# Reading a Nanobody Interface One Mutation at a Time

The target is an expansin-like EG45 domain-containing protein from Leotiomycetes, a class of fungi. The binder is a nanobody, and it covers a mostly apolar surface: an exposed tryptophan, a tyrosine and glycines beside it, and a ridge rich in proline. Toward one edge the character changes, with a lysine and a glutamate adding charge.

Everything below, structures and outcomes alike, is computed from modelled complexes of the two proteins; nothing has been measured.

Target sequence: MHLSTTLSFAAATLPLAYGAILAERATSARATWYGGTNAGACSFNGYTRPSGVYGAALGLNLYGKAAQCGACVSITNGSGKKIIAMVVDECPSGCAGKTFDLFPDGFAALANPSAGEIDISWDYVTCPVTGPFKLRTKSGSSQHWFAIQVYNANQAITKVEISADGSSWTSASRETYNYWLLPSGTNGATTVQVRVTAKSGKSIVTKNVSVAEGSTATAESNF

Starting nanobody: QVQLQESGGGLVQPGGSLTLSCAASGYTFSNNIIGWFRQAPGKENEGVAAISSGYGVTTYADSVKGRFTISRDNAKDTVYLRMNSLKPEDTAIYYCASIRSGNLKRRNAAYWGQGTQVTVSS

In silico complex, binder last:
Amino acid sequence: MHLSTTLSFAAATLPLAYGAILAERATSARATWYGGTNAGACSFNGYTRPSGVYGAALGLNLYGKAAQCGACVSITNGSGKKIIAMVVDECPSGCAGKTFDLFPDGFAALANPSAGEIDISWDYVTCPVTGPFKLRTKSGSSQHWFAIQVYNANQAITKVEISADGSSWTSASRETYNYWLLPSGTNGATTVQVRVTAKSGKSIVTKNVSVAEGSTATAESNF
Amino acid sequence: QVQLQESGGGLVQPGGSLTLSCAASGYTFSNNIIGWFRQAPGKENEGVAAISSGYGVTTYADSVKGRFTISRDNAKDTVYLRMNSLKPEDTAIYYCASIRSGNLKRRNAAYWGQGTQVTVSS
Repeated sequence: MHLSTTLSFAAATLPLAYGAILAERATSARATWYGGTNAGACSFNGYTRPSGVYGAALGLNLYGKAAQCGACVSITNGSGKKIIAMVVDECPSGCAGKTFDLFPDGFAALANPSAGEIDISWDYVTCPVTGPFKLRTKSGSSQHWFAIQVYNANQAITKVEISADGSSWTSASRETYNYWLLPSGTNGATTVQVRVTAKSGKSIVTKNVSVAEGSTATAESNF
Repeated sequence: QVQLQESGGGLVQPGGSLTLSCAASGYTFSNNIIGWFRQAPGKENEGVAAISSGYGVTTYADSVKGRFTISRDNAKDTVYLRMNSLKPEDTAIYYCASIRSGNLKRRNAAYWGQGTQVTVSS
């Protein structure tokens, strides 16, 4: 009789498989640095990132027509040092072979700037924002052409819907400059409700949002 | 219209010092990196040093590290390159440029100055 082989084999494999699955979440990439601009492709002009959150531009393949605007990432260098950065810009050219183009202070926190380019790993994380997310309408917004931005959200936004009455909802289209657009306007409504859905699938409705340009509104909470 | 103008070049003996200036006009510094580049006769153009406009982050080529210092005076919209312990191999035309990346080895400059000659000769 050669033995009880079943006992030793089953116990050894389950713990290793579980641990390996958890360890595979981070993605390898490159990081460089540039001058940095809050007037970048995500149109976050005038928005101040939370303390300790650096700025980043995202390579074209990851930018996804603004889909990642306002998302936070954890970036880890080869020695295990980490930063948190928010996507605020796109790097459409000159980023060949790189994933992140960091603001100068963010790169300096990971490496000597004279390195110019480093290997990193990264993953999405919840932004460490405080308070509720906010909404603002674009210059030129009106009941005839409506455009709204979500900012200060703690997650990436996947859907924005507009209603005049709280029961009939129309999906707005996200533009590459990170506004959500109804090109035919709001059917005469001068105030609307705005339903924002985050990457987690959670939705929050903000009522009494003016459609007029340069308007702001504050949600009840974040996600 | 952006203009970059270098000054401060000249003839100096080995071991000597010079300070180059790069004055910018028609330009908003908040989003820019200003770099110094040099081209010696028969050599490729090489990045020397760069400084971020709003963050003060600096970078240097290995060949000049410890000898050259880049700095900025925001009030004057001017970037300086202080060059100490000069060697004959530092002889080149020095250009300042507005660049998009802090990686001196992979450069696409948007605007260039006209250059200033530095000659280190015994």

Residues are numbered sequentially along each chain, not by an antibody scheme. In the starting model, binder CDR1 meets target Trp33, CDR2 lies along the ridge from Phe103 to Ser114, and CDR3 reaches Trp33, Gly116 and Glu117. Each mutant is compared with the incumbent, the best design so far.

## 1. N103Y

What consequence does N103Y have for the predicted binding of the nanobody to the target? Binder Asn103, in CDR3, sits against target Gly116 and hydrogen-bonds to Glu117. The mutation puts a large aromatic ring there.

Result: Binding is predicted to become weaker, so the starting design remains the incumbent. The model gives no trustworthy placement for Tyr103. The likely problem is bulk, since tyrosine is much larger than asparagine.

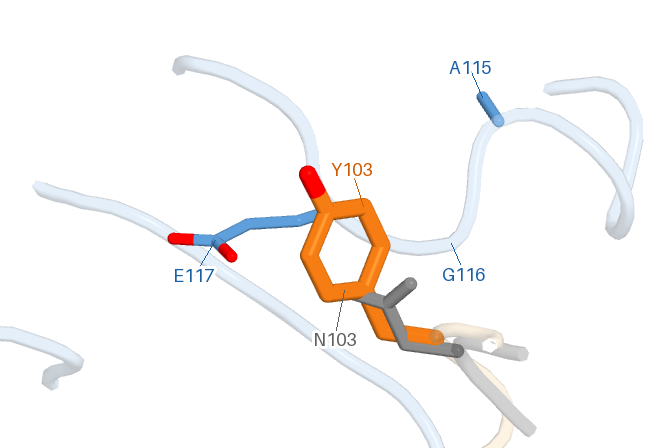
N103Y, with the old side chain in gray, the new one in orange and target residues Ala115, Gly116 and Glu117 in blue. In every panel, a dashed line is a polar contact in that particular model; the text follows the consensus of the predictions, so the two can differ.

## 2. I33L/Y55F/T59S

Could I33L/Y55F/T59S boost the binder's predicted affinity for the target? Binder Ile33 (CDR1) touches target Trp33, Tyr34 and Gly35. In CDR2, Tyr55 covers Phe103, Pro104 and Asp105, while Thr59 meets Trp33, Pro113 and Ser114 and hydrogen-bonds to Ser114.

Result: Yes, it is predicted to boost binding, and all three mutations are carried forward. Leu33 and Phe55 keep their predecessors' contacts. Ser59 still meets Trp33 and Pro113 but loses the hydrogen bonds to Ser114. The contacts don't explain the gain, and the three effects can't be separated.

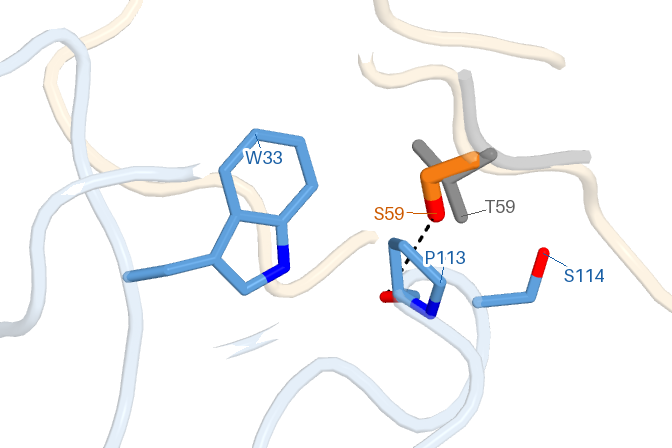
T59S beside target residues Trp33, Pro113 and Ser114.

## 3. S59K

With respect to the target, is the S59K mutant predicted to improve on the incumbent? Binder Ser59, in CDR2, is a small residue resting on target Trp33 and Pro113. Lysine brings a long, positively charged chain.

Result: No, it is predicted to be a large step backward, and Ser59 stays. Lys59 has no reliable modelled position. A plausible reason is that its length and charge suit this tight, largely apolar spot poorly.

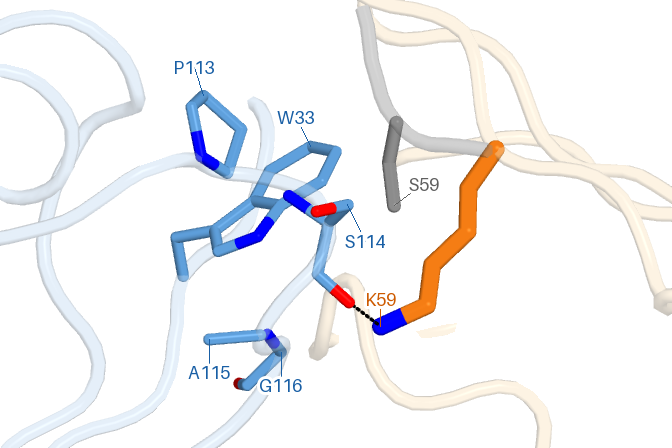
S59K beside target residues Trp33, Pro113, Ser114, Ala115 and Gly116.

## 4. F55Y/N103L/A110D

How does the F55Y/N103L/A110D mutant compare with the incumbent in predicted affinity? Binder Phe55 lies on target Phe103, Pro104 and Asp105. Asn103 touches Gly116 and hydrogen-bonds to Glu117. Ala110, in CDR3, has no lasting contact with the target.

Result: It is predicted to match the incumbent closely, and none of the mutations is carried forward. Tyr55 keeps Pro104 and Asp105 but not Phe103; Leu103 keeps Gly116 but cannot replace the side-chain hydrogen bond; Asp110 remains without lasting contact. Small effects may cancel here, so no single mutation can be called neutral.

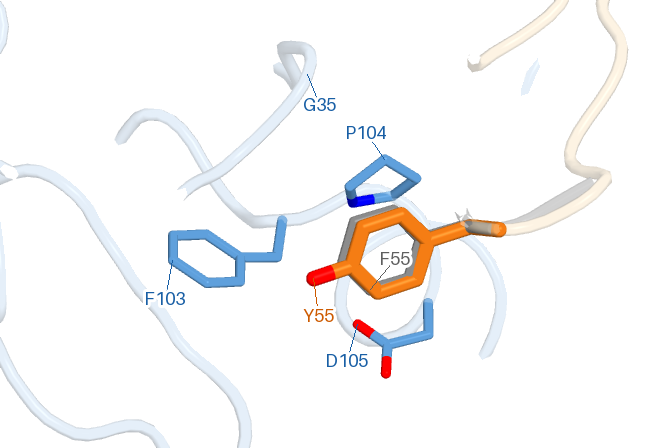
F55Y beside target residues Gly35, Phe103, Pro104 and Asp105.

## 5. R100H

What does R100H do to the predicted binding of the nanobody? Binder Arg100, in CDR3, makes only glancing contact with target Trp33, Tyr34, Gly94 and Asp101. Histidine is shorter and aromatic.

Result: It is predicted to enhance binding, and His100 joins the incumbent. The new side chain grazes only Tyr34, so the contacts don't account for the gain. One possibility is that little was lost, because arginine's contacts were so light.

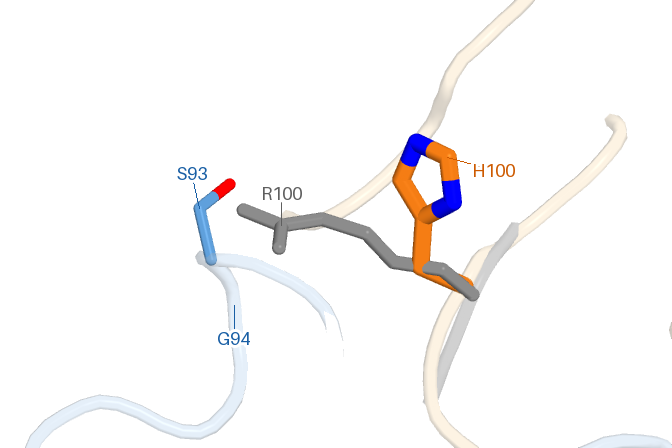
R100H beside target residues Ser93 and Gly94.

## 6. N103Y

What consequence does N103Y have for predicted binding now that the background has changed? Binder Asn103 still rests on target Gly116 and hydrogen-bonds to Glu117, as it did in the starting design.

Result: Binding is predicted to become much weaker, and Asn103 stays. Again Tyr103 has no dependable placement. Excess size remains the likeliest reason: leucine, closer in size to asparagine, was tolerated here as part of the fourth mutant.

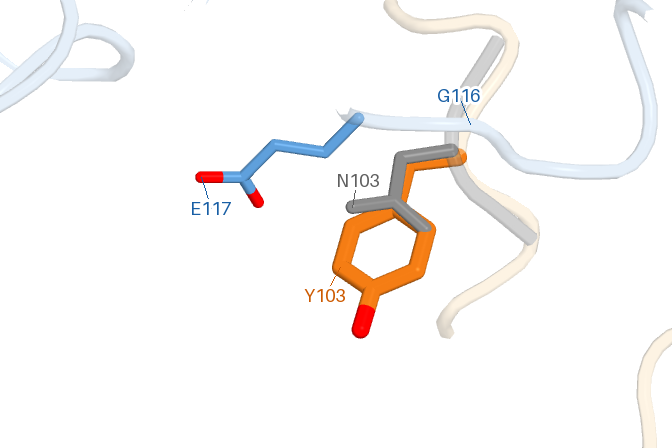
N103Y in the updated design, beside target residues Gly116 and Glu117.

## 7. L33I/F55V/R106S

Could L33I/F55V/R106S strengthen the binder's predicted hold on the target? Binder Leu33 meets target Trp33, Tyr34 and Gly35, and Phe55 covers Phe103, Pro104 and Asp105. Arg106, in CDR3, forms a salt bridge with Glu117 while lying near Lys98, a like charge.

Result: No, it is predicted to weaken binding by a large margin, and the incumbent is unchanged. None of the three new residues is confidently placed. Together they remove an aromatic ring and a positive charge, which may matter, but the mutant can't show which change does the harm.

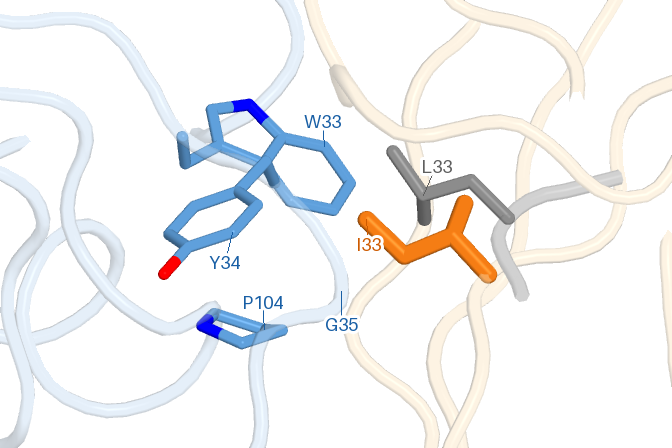
L33I beside target residues Trp33, Tyr34, Gly35 and Pro104.

## 8. L33E/V57L/R106Q

Is the L33E/V57L/R106Q mutant predicted to improve on the incumbent against this target? Binder Leu33 touches target Trp33, Tyr34 and Gly35. Val57, in CDR2, nestles against Trp33, Pro104 and Pro113. Arg106 pairs with Glu117 near Lys98.

Result: No, it is predicted to be a large step backward, and nothing is kept. The model places none of the new side chains reliably. Glutamate's negative charge is probably a poor match for the apolar surroundings of position 33, though the other two mutations may share the blame.

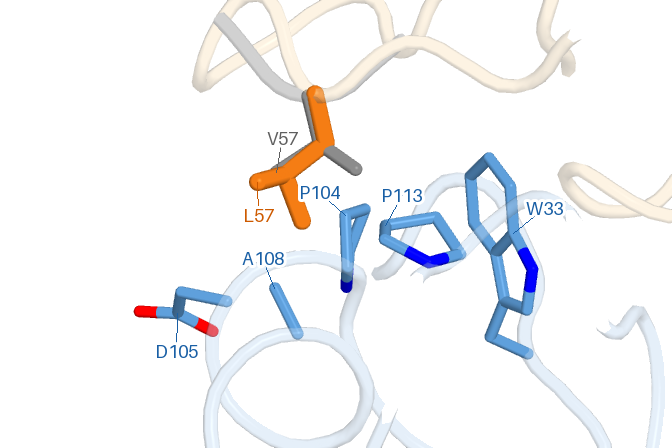
V57L, laid onto the earlier design's pose, beside target residues Trp33, Pro104, Asp105, Ala108 and Pro113.

## 9. S53V/T58M

How does the S53V/T58M mutant compare with the incumbent in predicted affinity for the target? Both positions are in CDR2. Binder Ser53 has no lasting target contact, and Thr58 only brushes target Pro113.

Result: It is predicted to outperform the incumbent, and both mutations are carried forward. Val53 still makes no lasting contact, while Met58 lightly touches Pro113 and Ser114. Methionine's longer apolar chain may help a little, but contacts this faint explain little, and the pair isn't separated.

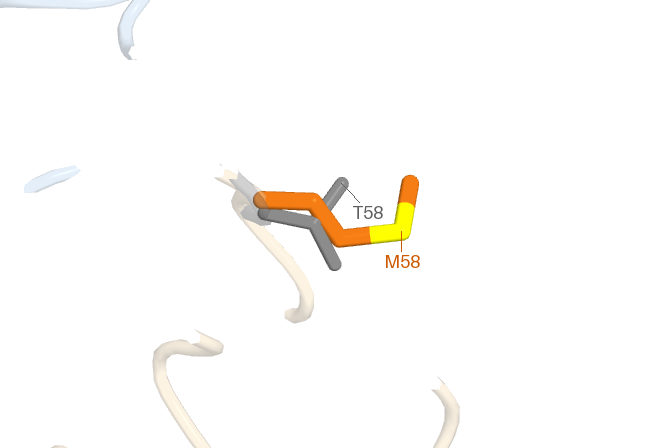
T58M, where no target residue lies close enough to be drawn.

## 10. L33H

What does L33H do to the predicted binding of the nanobody? Binder Leu33 is the CDR1 residue set against target Trp33, Tyr34 and Gly35. Histidine is aromatic but more polar.

Result: It is predicted to impair binding severely, and Leu33 stays. His33 has no confident placement. As this mutation stands alone, the predicted loss belongs to it, and the likely reason is that a polar side chain replaces a greasy one beside Trp33.

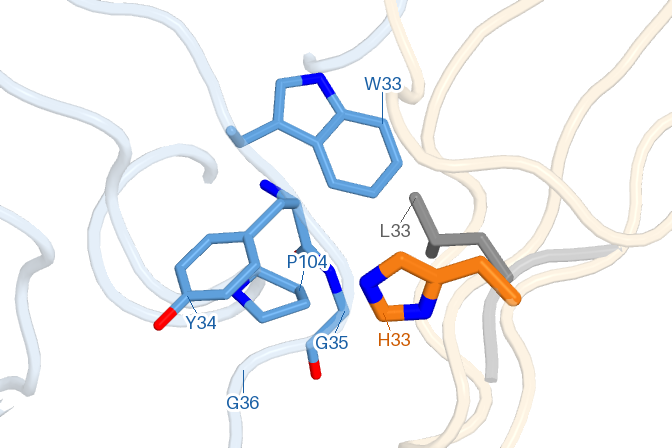
L33H, laid onto the earlier design's pose, beside target residues Trp33, Tyr34, Gly35, Gly36 and Pro104.

## 11. S59N/R106S

What consequence does S59N/R106S have for predicted binding to the target? Binder Ser59 now rests on target Trp33 alone. The side chain of Arg106 hydrogen-bonds to the backbone of Gly94, still close to the like charge of Lys98.

Result: Binding is predicted to become much weaker, and neither mutation is kept. Asn59 gains contact with Pro113 and Ser114 and hydrogen-bonds to their backbone, and binder Lys65 hydrogen-bonds to Ser114. But Ser106 has no lasting contact, and hydrogen bonds from the Tyr60 backbone to Ser114 and from Asn103 to Glu117 disappear. The new bonds may not repay those losses.

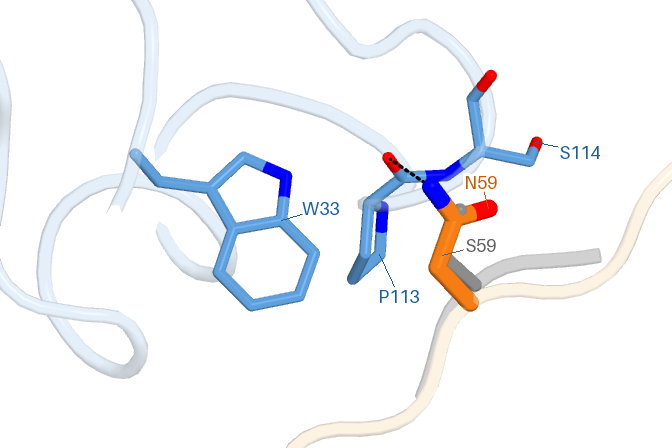
S59N beside target residues Trp33, Pro113 and Ser114.

## 12. S52A/V57I

Could S52A/V57I boost the binder's predicted affinity for the target? Both are small changes in CDR2. Binder Ser52 touches target Pro104, and Val57 meets Trp33, Pro104, Ala108 and Pro113.

Result: No, it is predicted to weaken binding, and the incumbent stands. Ala52 keeps Pro104, but Ile57 loses Ala108, and Leu33 loses Gly35. The extra bulk of isoleucine may disturb a close fit, although S52A can't be cleared.

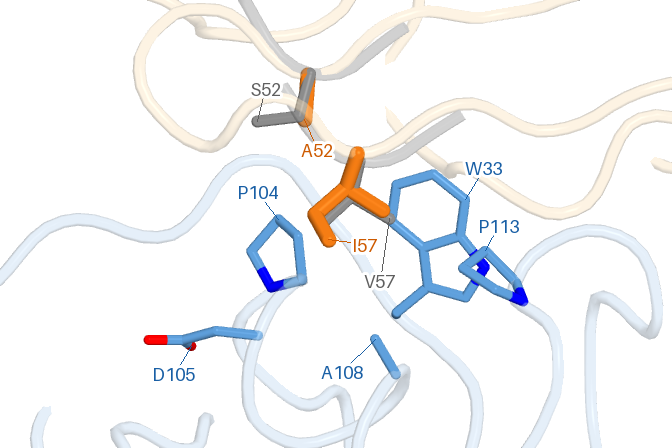
V57I and S52A beside target residues Trp33, Pro104, Asp105, Ala108 and Pro113.

## 13. F55L/R106L

With respect to the target, is the F55L/R106L mutant predicted to be an improvement on the incumbent? Binder Phe55 covers target Phe103, Pro104 and Asp105, while Arg106 hydrogen-bonds to the backbone of Gly94 near Lys98.

Result: No, it is predicted to be a large step backward, and both original residues stay. Neither leucine is placed with confidence. The mutant gives up an aromatic ring and a polar, charged side chain at once; either loss could plausibly hurt, and they aren't separated.

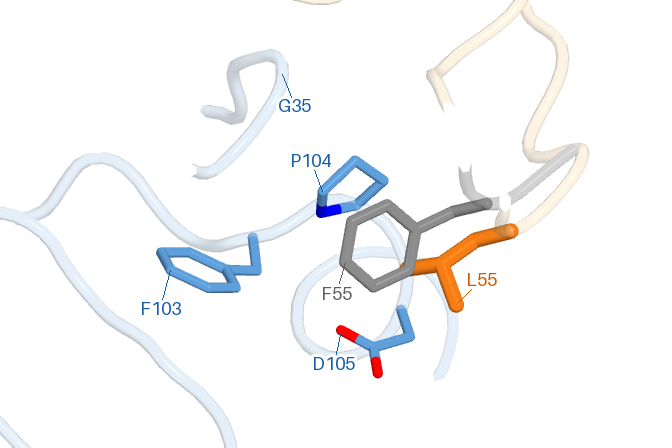
F55L, laid onto the earlier design's pose, beside target residues Gly35, Phe103, Pro104 and Asp105.

## 14. H100Y

How does the H100Y mutant compare with the incumbent in predicted affinity? Binder His100, in CDR3, just grazes target Tyr34. Tyrosine is also aromatic, but larger.

Result: It is predicted to match the incumbent closely, and His100 is retained. Tyr100 has the same light touch on Tyr34, which fits a position with little direct role in the interface.

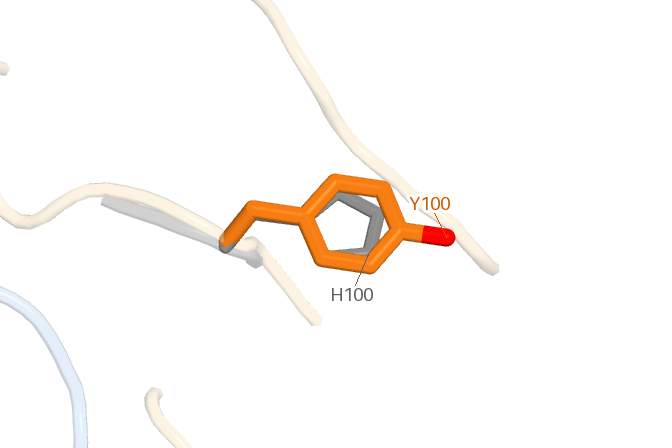
H100Y, where no target residue lies close enough to be drawn.

## 15. V57I/A110D

What does V57I/A110D do to the predicted binding of the nanobody? Binder Val57 lies against target Trp33, Pro104, Ala108 and Pro113, and Ala110 has no lasting target contact.

Result: It is predicted to impair binding severely, and neither mutation is kept. Ile57 touches the same residues as valine, and Asp110 still touches nothing lastingly, so the contacts don't explain the drop.

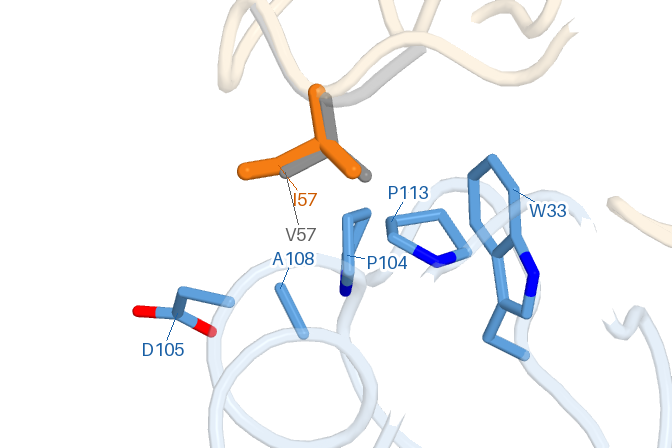
V57I beside target residues Trp33, Pro104, Asp105, Ala108 and Pro113.

## The best design

The overall best is the ninth mutant, which combines I33L, Y55F, T59S, R100H, S53V and T58M. It is predicted to bind far better than the starting design, though its modelled interface earns only moderate confidence.

Final nanobody: QVQLQESGGGLVQPGGSLTLSCAASGYTFSNNLIGWFRQAPGKENEGVAAISVGFGVMSYADSVKGRFTISRDNAKDTVYLRMNSLKPEDTAIYYCASIHSGNLKRRNAAYWGQGTQVTVSS

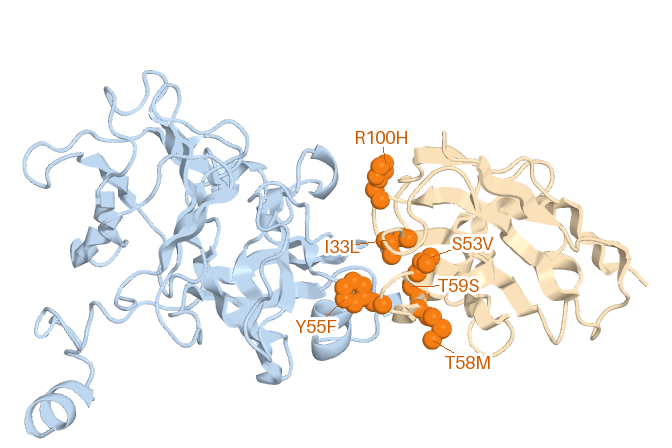
The whole final complex, with the target in pale blue, the binder in pale orange and the side chains that differ from the start as orange spheres.

## What this target wants from a binder

The predictions favor an apolar core around target Trp33 and Pro104. At binder position 33, they favor leucine: histidine alone is costly, and glutamate appears only in a failed combination. Isoleucine served in the starting design, so its later failure in a triple mutant doesn't rule it out.

Position 55 favors an aromatic ring over Phe103 and Pro104. Phenylalanine and tyrosine both appear in workable designs, while valine and leucine appear only in poor ones, always with Arg106 also changed. Position 57 favors valine; isoleucine and leucine fare badly, but never alone.

Position 59 favors a small polar residue. Serine is in the best design, lysine is clearly unfavorable, and asparagine is doubtful because it was tried only with R106S. At position 103, asparagine is the safe choice and tyrosine the one to avoid. Keeping Arg106 is prudent, since every mutant that replaces it is predicted to do much worse, though always with other changes.

Predicted gains also come from the margins, at positions 53, 58 and 100, where contacts are light or absent and the reasons remain open. In short, the predictions favor keeping the core greasy, the tight spots small and the charge at position 106, and they warn against putting bulk or charge where the fit is close.